Side-chain swaps in a minibinder for a phosphopantetheine-binding protein

The target was a phosphopantetheine-binding protein from Methylobacterium sp. J-068, or possibly one domain of it: RPDGSPDQPDAPLTPTEAALAAIWSEVLGVPDIARTDNFFERGGHSLSLTRMATRLRQQHGIDLPLRTLFEAPTLGALATLVDGHDSGPADAELDTMSSLLAALEHAE

The starting design was a minibinder of 92 residues: SYAMMRYVKQIVLARMRPFIGVAREAVAKAKEPGINLRAVIETVRQQIQLFKDVLKEIKKARTDEEFEKILKTFLRKNRRLMEKLKRLLNPQ

The site had two parts. In one, target residues T14, P15, T16, A19, H60, V82 and D86 met the start of binder helix 1, a loop and helix 3. In the other, binder helices 1 and 2 lay along the target's C-terminal helix, where L94, M97, L100, L101 and L104 formed a hydrophobic stripe bordered by E93, E105 and E108. All structures and outcomes described here were computed, and none was measured. Each mutant was built on the best design so far, and every swap refers to the binder.

1. For the K9Q mutant, predicted affinity for the target rose relative to the starting design. In helix 1, the lysine had only grazed target D83 and S87, and the glutamine only grazed D86. Such faint contacts did not explain the gain. The swap was carried forward.

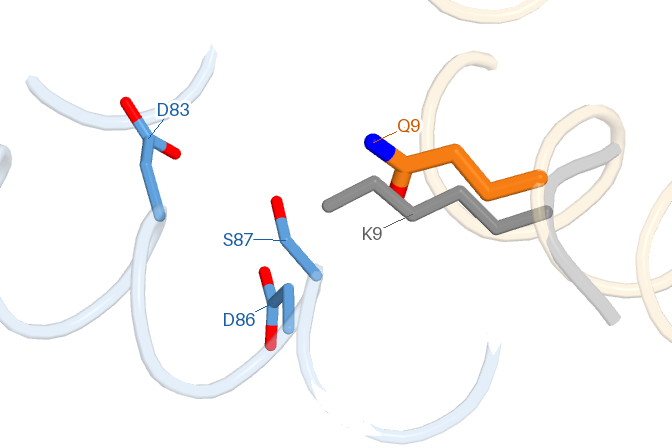
K9Q near target D83, D86 and S87, with the old side chain gray, the new one orange and target residues blue. Here and below, any dashes link polar atoms that lie close in one sampled model; some don't hold up in repeat predictions, and the text doesn't count them.

2. With M16I and V27A, the modelled association deteriorated sharply. In helix 1, M16 had lain across target A90, E93, L94 and M97, whereas the shorter, branched isoleucine missed A90 and L94 and met P89. Alanine 27 gave up the valine's hold on target A103 and L104, and binder Y2 and R6 lost their bonds to target D86. Either swap could have loosened the hydrophobic fit, and both were discarded.

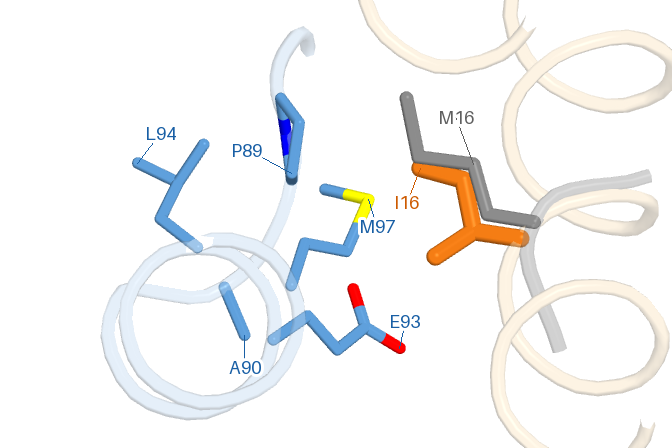
M16I with target P89, A90, E93, L94 and M97.

3. After R62F, the binder was predicted to hold the target far more loosely than the best design so far did. The loop arginine had rested against target T14, but the mutant could not be placed reliably, so its contacts were unknown. A rigid, nonpolar ring may have been ill suited to this polar edge. Arginine was retained.

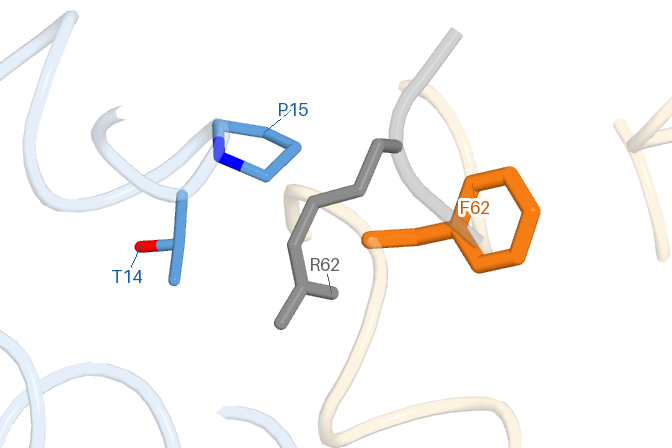
R62F near target T14 and P15, with the mutant laid onto the earlier design's pose.

4. For the mutant combining Y2V, R6H and Q9V, computed affinity fell. Y2 had nestled among target P15, T16, A19, H60, I62 and V82 and hydrogen-bonded to D86, while valine only skimmed part of this pocket. Histidine 6 lost the arginine's salt bridge to target D86, and valine 9 made no lasting contact. Shorter side chains probably left this end of helix 1 poorly anchored, and none was kept.

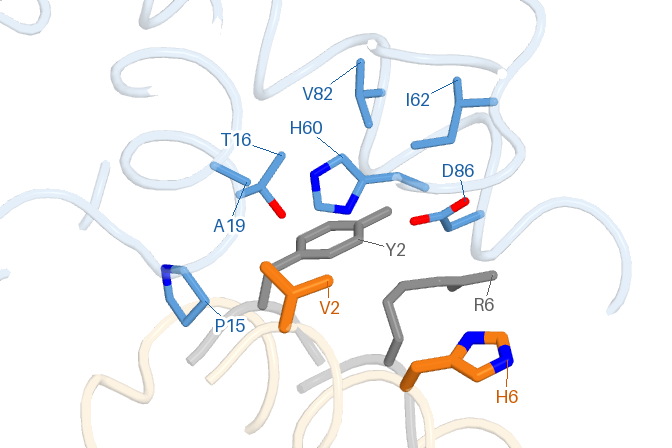
Y2V and R6H with target P15, T16, A19, H60, I62, V82 and D86.

5. With Y2F and Q9Y, the predicted association weakened. Phenylalanine filled the same pocket as tyrosine but had no hydroxyl to offer target D86. Tyrosine 9 gained contact with target S87, while binder M5 came away from target P15. The pair was dropped, and this mutant alone could not show which swap mattered.

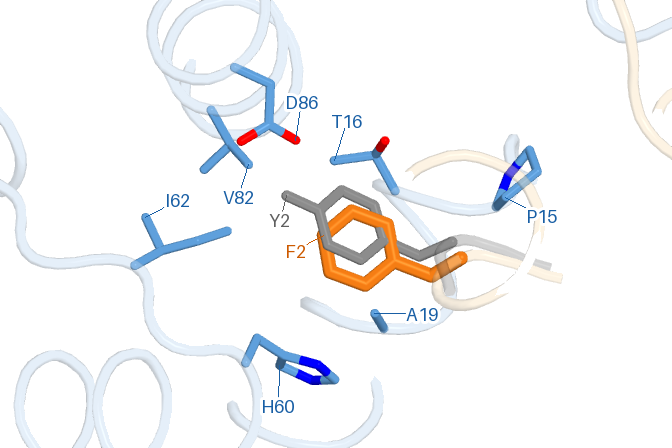
Y2F with target P15, T16, A19, H60, I62, V82 and D86.

6. After Y2F alone, the modelled binder held on more loosely than the best design so far. The ring kept its neighbours, but the hydrogen bond to target D86 was again missing. New contacts from binder R6 to target I62 and the H60 backbone did not compensate. Since only the hydroxyl had been removed, its bond was the likely reason to prefer tyrosine, which stayed.

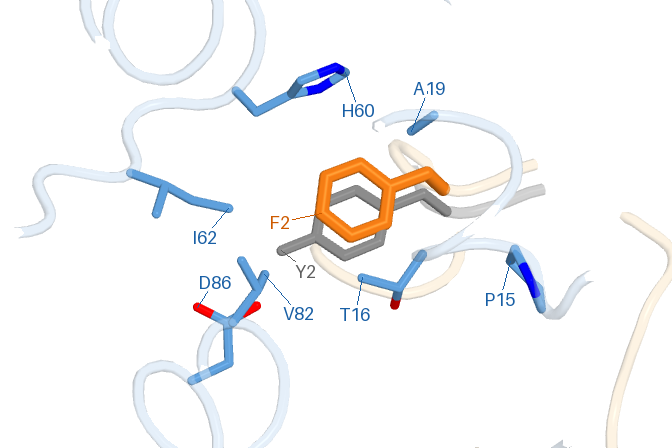
The single swap Y2F with target P15, T16, A19, H60, I62, V82 and D86.

7. For the R62Q mutant, predicted affinity stayed level. Glutamine exchanged the arginine's contact with target T14 for light brushes along P12 to P15. Set beside the phenylalanine result, this suggested that the loop could do without the charge if its side chain remained flexible and polar. The swap was not adopted.

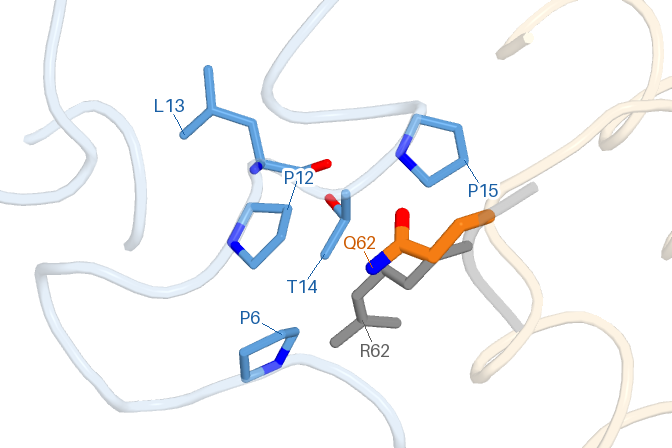
R62Q with target P6, P12, L13, T14 and P15.

8. With M5Q and L13M, the computed association deteriorated. In helix 1, glutamine 5 traded the methionine's contact with target P15 for a hydrogen bond to T16. Methionine 13 reached target A90 but not P89, whereas leucine had covered both. The branched leucine may have fitted better there, although the two effects were not separated. This mutant was set aside.

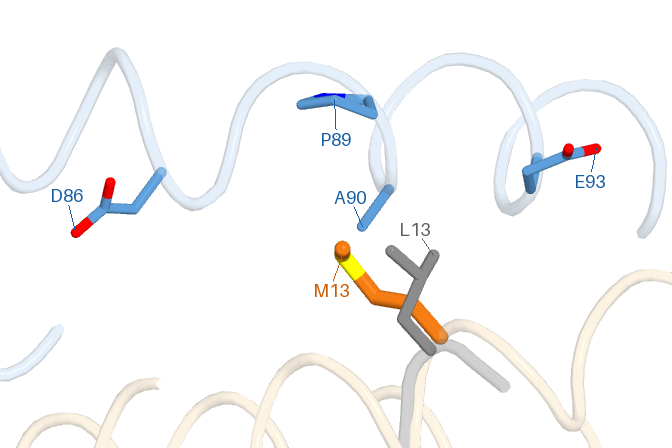
L13M with target D86, P89, A90 and E93.

9. After F19L, the binder was expected to hold on about as tightly as before. Like the phenylalanine, leucine lay against target M97 from helix 1, so an aromatic ring appeared unnecessary. Elsewhere, binder K52 gained contact with target L94 and binder V40 lost L104. F19 was retained.

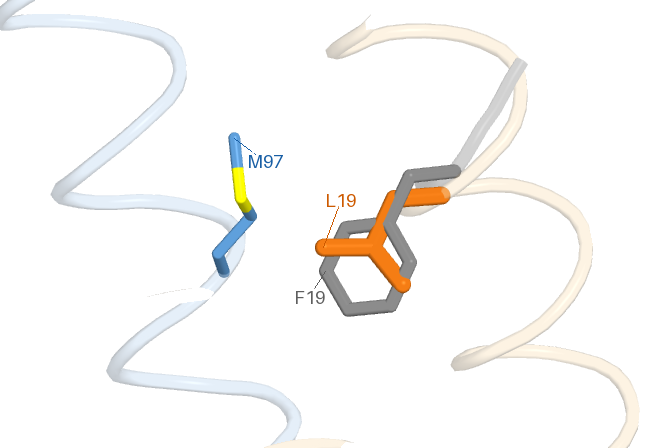
F19L with target M97.

10. For the mutant carrying L13H, K52R and F67Y, predicted affinity fell. Histidine 13 kept target P89 and A90 and added a hydrogen bond to E93. Arginine 52, in helix 2, bonded to target S98, and tyrosine 67, in helix 3, still met target P15. Binder Y2 lost target V82. The new hydrogen bonds may not have repaid the cost of shielding polar groups from water. The swaps were dropped.

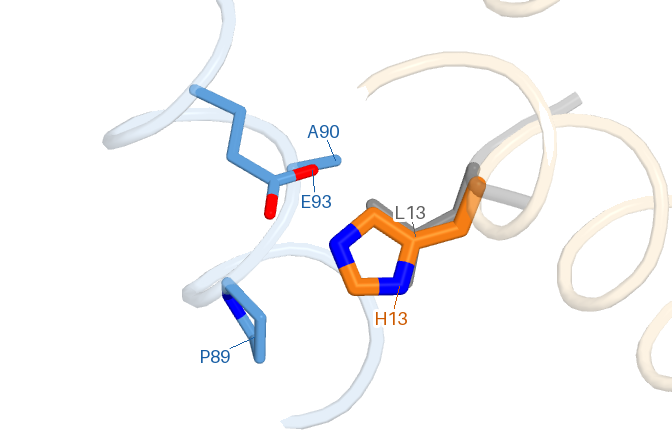
L13H with target P89, A90 and E93.

11. With M5Q, R15S and K86I, the modelled association improved. Glutamine 5 again left target P15 and hydrogen-bonded to T16. Position 15 in helix 1 and position 86 in helix 3 made no lasting contact with the target before or after. The bond may have helped, but M5Q had also appeared in the weaker mutant 8, and indirect effects of the other swaps were possible. All three were carried forward.

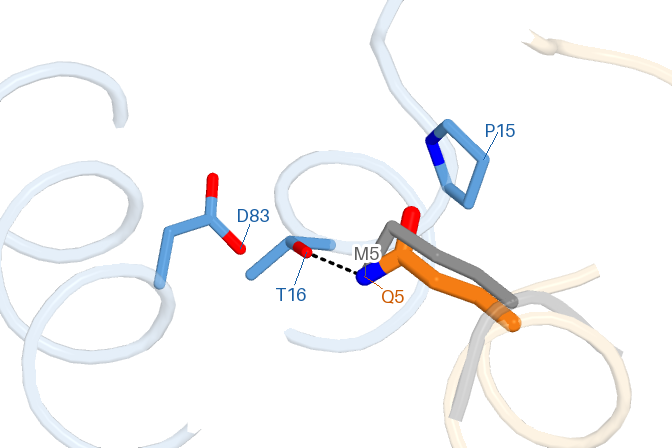
M5Q with target P15, T16 and D83.

12. After K31N, the predicted grip on the target matched that of the best design so far. The loop lysine had leaned on target A107, which the shorter asparagine scarcely reached. This contact at the far end of the site seemed to contribute little. K31 remained.

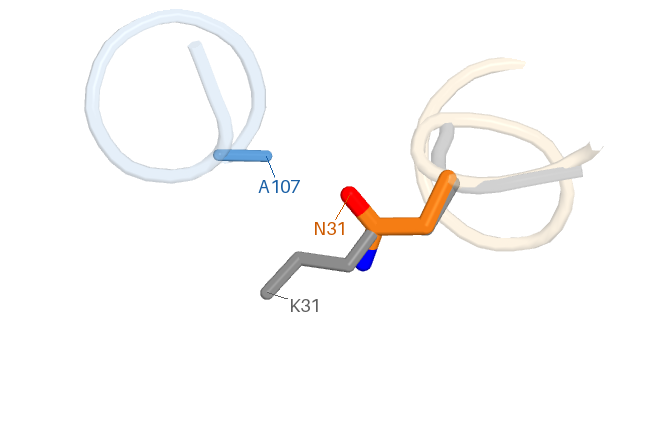
K31N with target A107.

13. For the mutant with P18K and L55M, computed affinity rose. In helix 2, L55 had touched target A90, and the longer methionine reached L94 as well. Position 18 made no lasting target contact, but replacing proline may have steadied helix 1, where V27 now also met target L100. Either swap could have accounted for the gain, and both were carried forward.

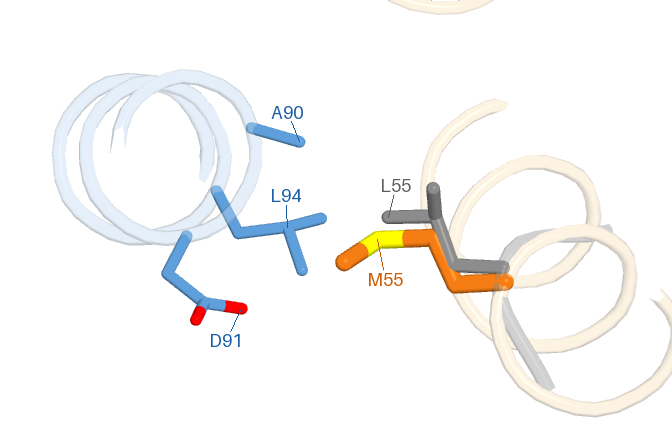
L55M with target A90, D91 and L94.

14. With R17D, the predicted association held. The swap broke a salt bridge from helix 1 to target E93 and placed a like charge beside that glutamate. The contacts did not explain this tolerance, although water may have screened the charges. R17 was left in place.

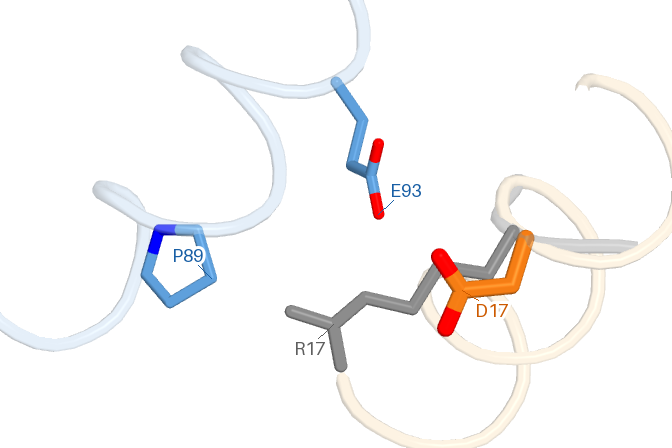
R17D with target P89 and E93.

15. After R6A, A26M and R62Y, the modelled binder held on far more loosely. Alanine 6 lost the salt bridge to target D86, tyrosine 62 lost T14, and methionine 26 only grazed L104, where alanine had fitted closely. Binder Y2 also slipped from target P15, T16 and H60. The result echoed the earlier losses with a ring at 62 and without R6, but could not be assigned to one swap. None was kept.

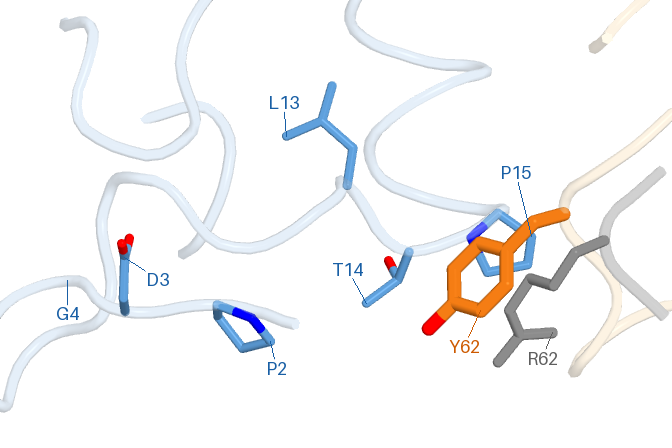
R62Y with target P2, D3, G4, L13, T14 and P15.

16. For the mutant combining I20K, R45L and K60R, predicted affinity stayed level. In helix 1, lysine 20 gave up the isoleucine's contact with target M97 but formed a salt bridge to E93. In helix 2, leucine 45 lost the bridge to target E105 and most contact with L101, while position 60 stayed clear of the target. Gains and losses may have cancelled. The swaps were not adopted.

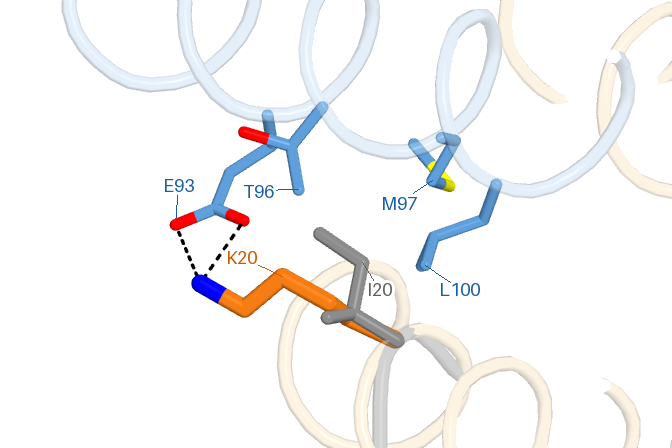
I20K with target E93, T96, M97 and L100.

17. With Y2E and A61P, the computed association deteriorated greatly. Glutamate 2 only brushed target P15, and the bonds from binder Q5 to target T16 and from R6 to D86 disappeared. In the loop, proline 61 lost the alanine's faint contact with P15. An acid probably suited neither the largely nonpolar pocket nor nearby D86, although proline may also have distorted the loop. Both were discarded.

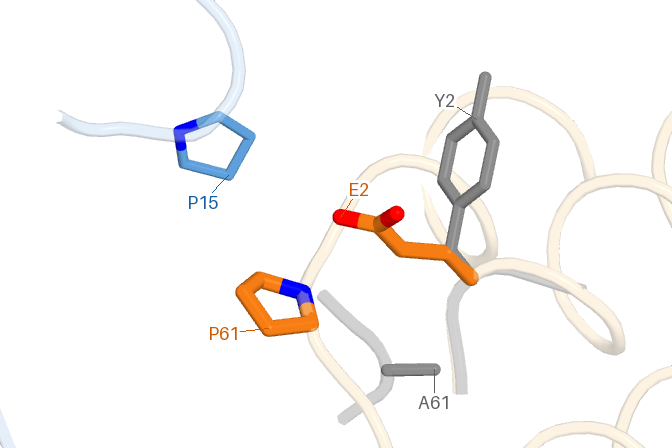
Y2E and A61P near target P15, with the old binder laid onto the new pose.

18. After Y2W and F19S, the binder was predicted to hold on much more loosely. Tryptophan occupied the tyrosine's pocket but made no hydrogen bond to target D86. Serine 19 still touched target M97, yet binder M16 and F51 both lost that residue. A small polar side chain may have undermined the hydrophobic cluster in a way that leucine had not. Neither swap was tested alone or retained.

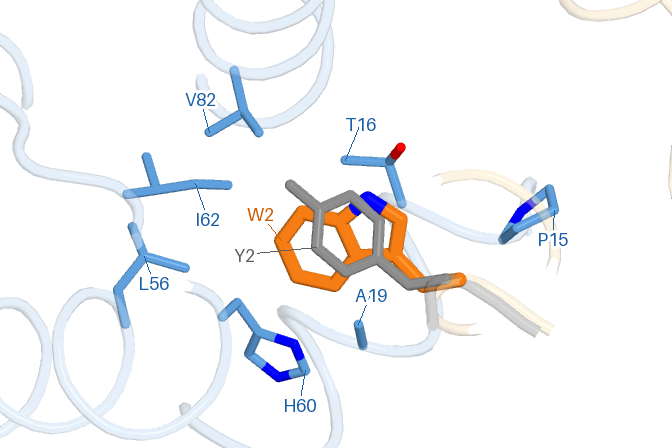
Y2W with target P15, T16, A19, L56, H60, I62 and V82.

19. For the mutant with R6Q, Y7F and M55L, predicted affinity fell steeply. Glutamine 6 lost the salt bridge to target D86, and binder Y2 lost its own bond to D86 along with contacts to P15 and T16. Leucine 55 kept target L94 but not A90, and position 7 remained off the interface. Losing R6 may have unsettled Y2, though the other swaps could have contributed. This mutant was dropped.

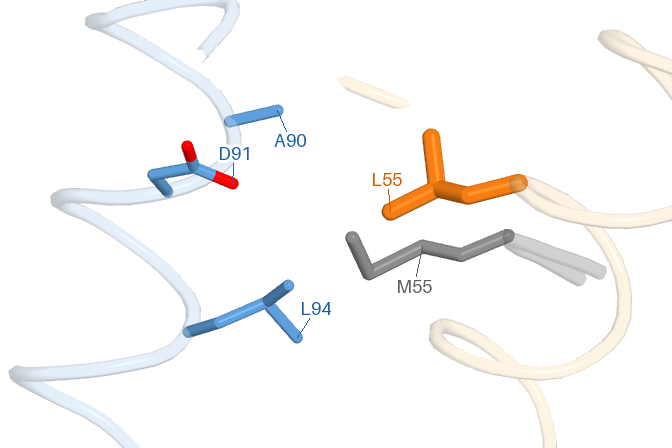
M55L with target A90, D91 and L94.

The best design overall was mutant 13, which carried M5Q, K9Q, R15S, P18K, L55M and K86I and was predicted to bind far better than the starting design: SYAMQRYVQQIVLASMRKFIGVAREAVAKAKEPGINLRAVIETVRQQIQLFKDVMKEIKKARTDEEFEKILKTFLRKNRRLMEKLIRLLNPQ

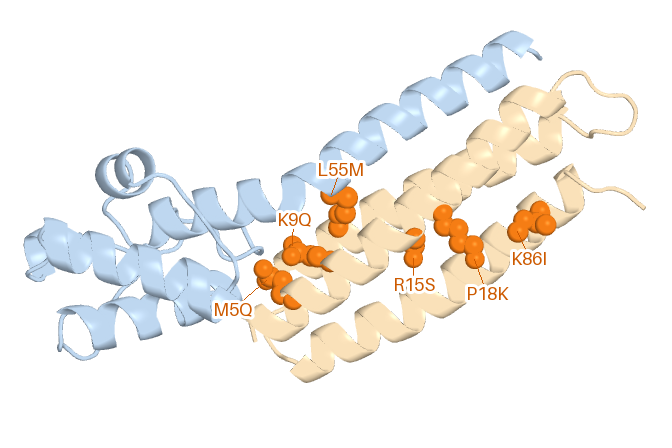
The whole final complex, with the target pale blue, the binder pale orange and side chains that differ from the start shown as orange spheres.

The predictions favored tyrosine at binder position 2, with its ring among target P15, T16, A19, H60 and V82 and its hydroxyl bonded to D86. They also favored arginine at 6 to pair with D86, although R6 was only ever replaced alongside other swaps. Nearby, glutamine was preferred to lysine at 9, and glutamine at 5 offered a bond to target T16. Position 62 accepted a flexible polar side chain, and aromatic rings there appeared best avoided.

Along the target's C-terminal helix, the predictions favored hydrophobic cover from binder L13, M16, F19 or L19, V27 and M55, supported by V40, I41, V44, I48 and F51, which were never varied. The salt bridges from binder R17 and R45 and the contact from K31 seemed more dispensable. The modelled target thus favored a binder that kept both bonds to D86 and avoided smaller or polar substitutes at positions 16, 19 and 27, against its hydrophobic stripe.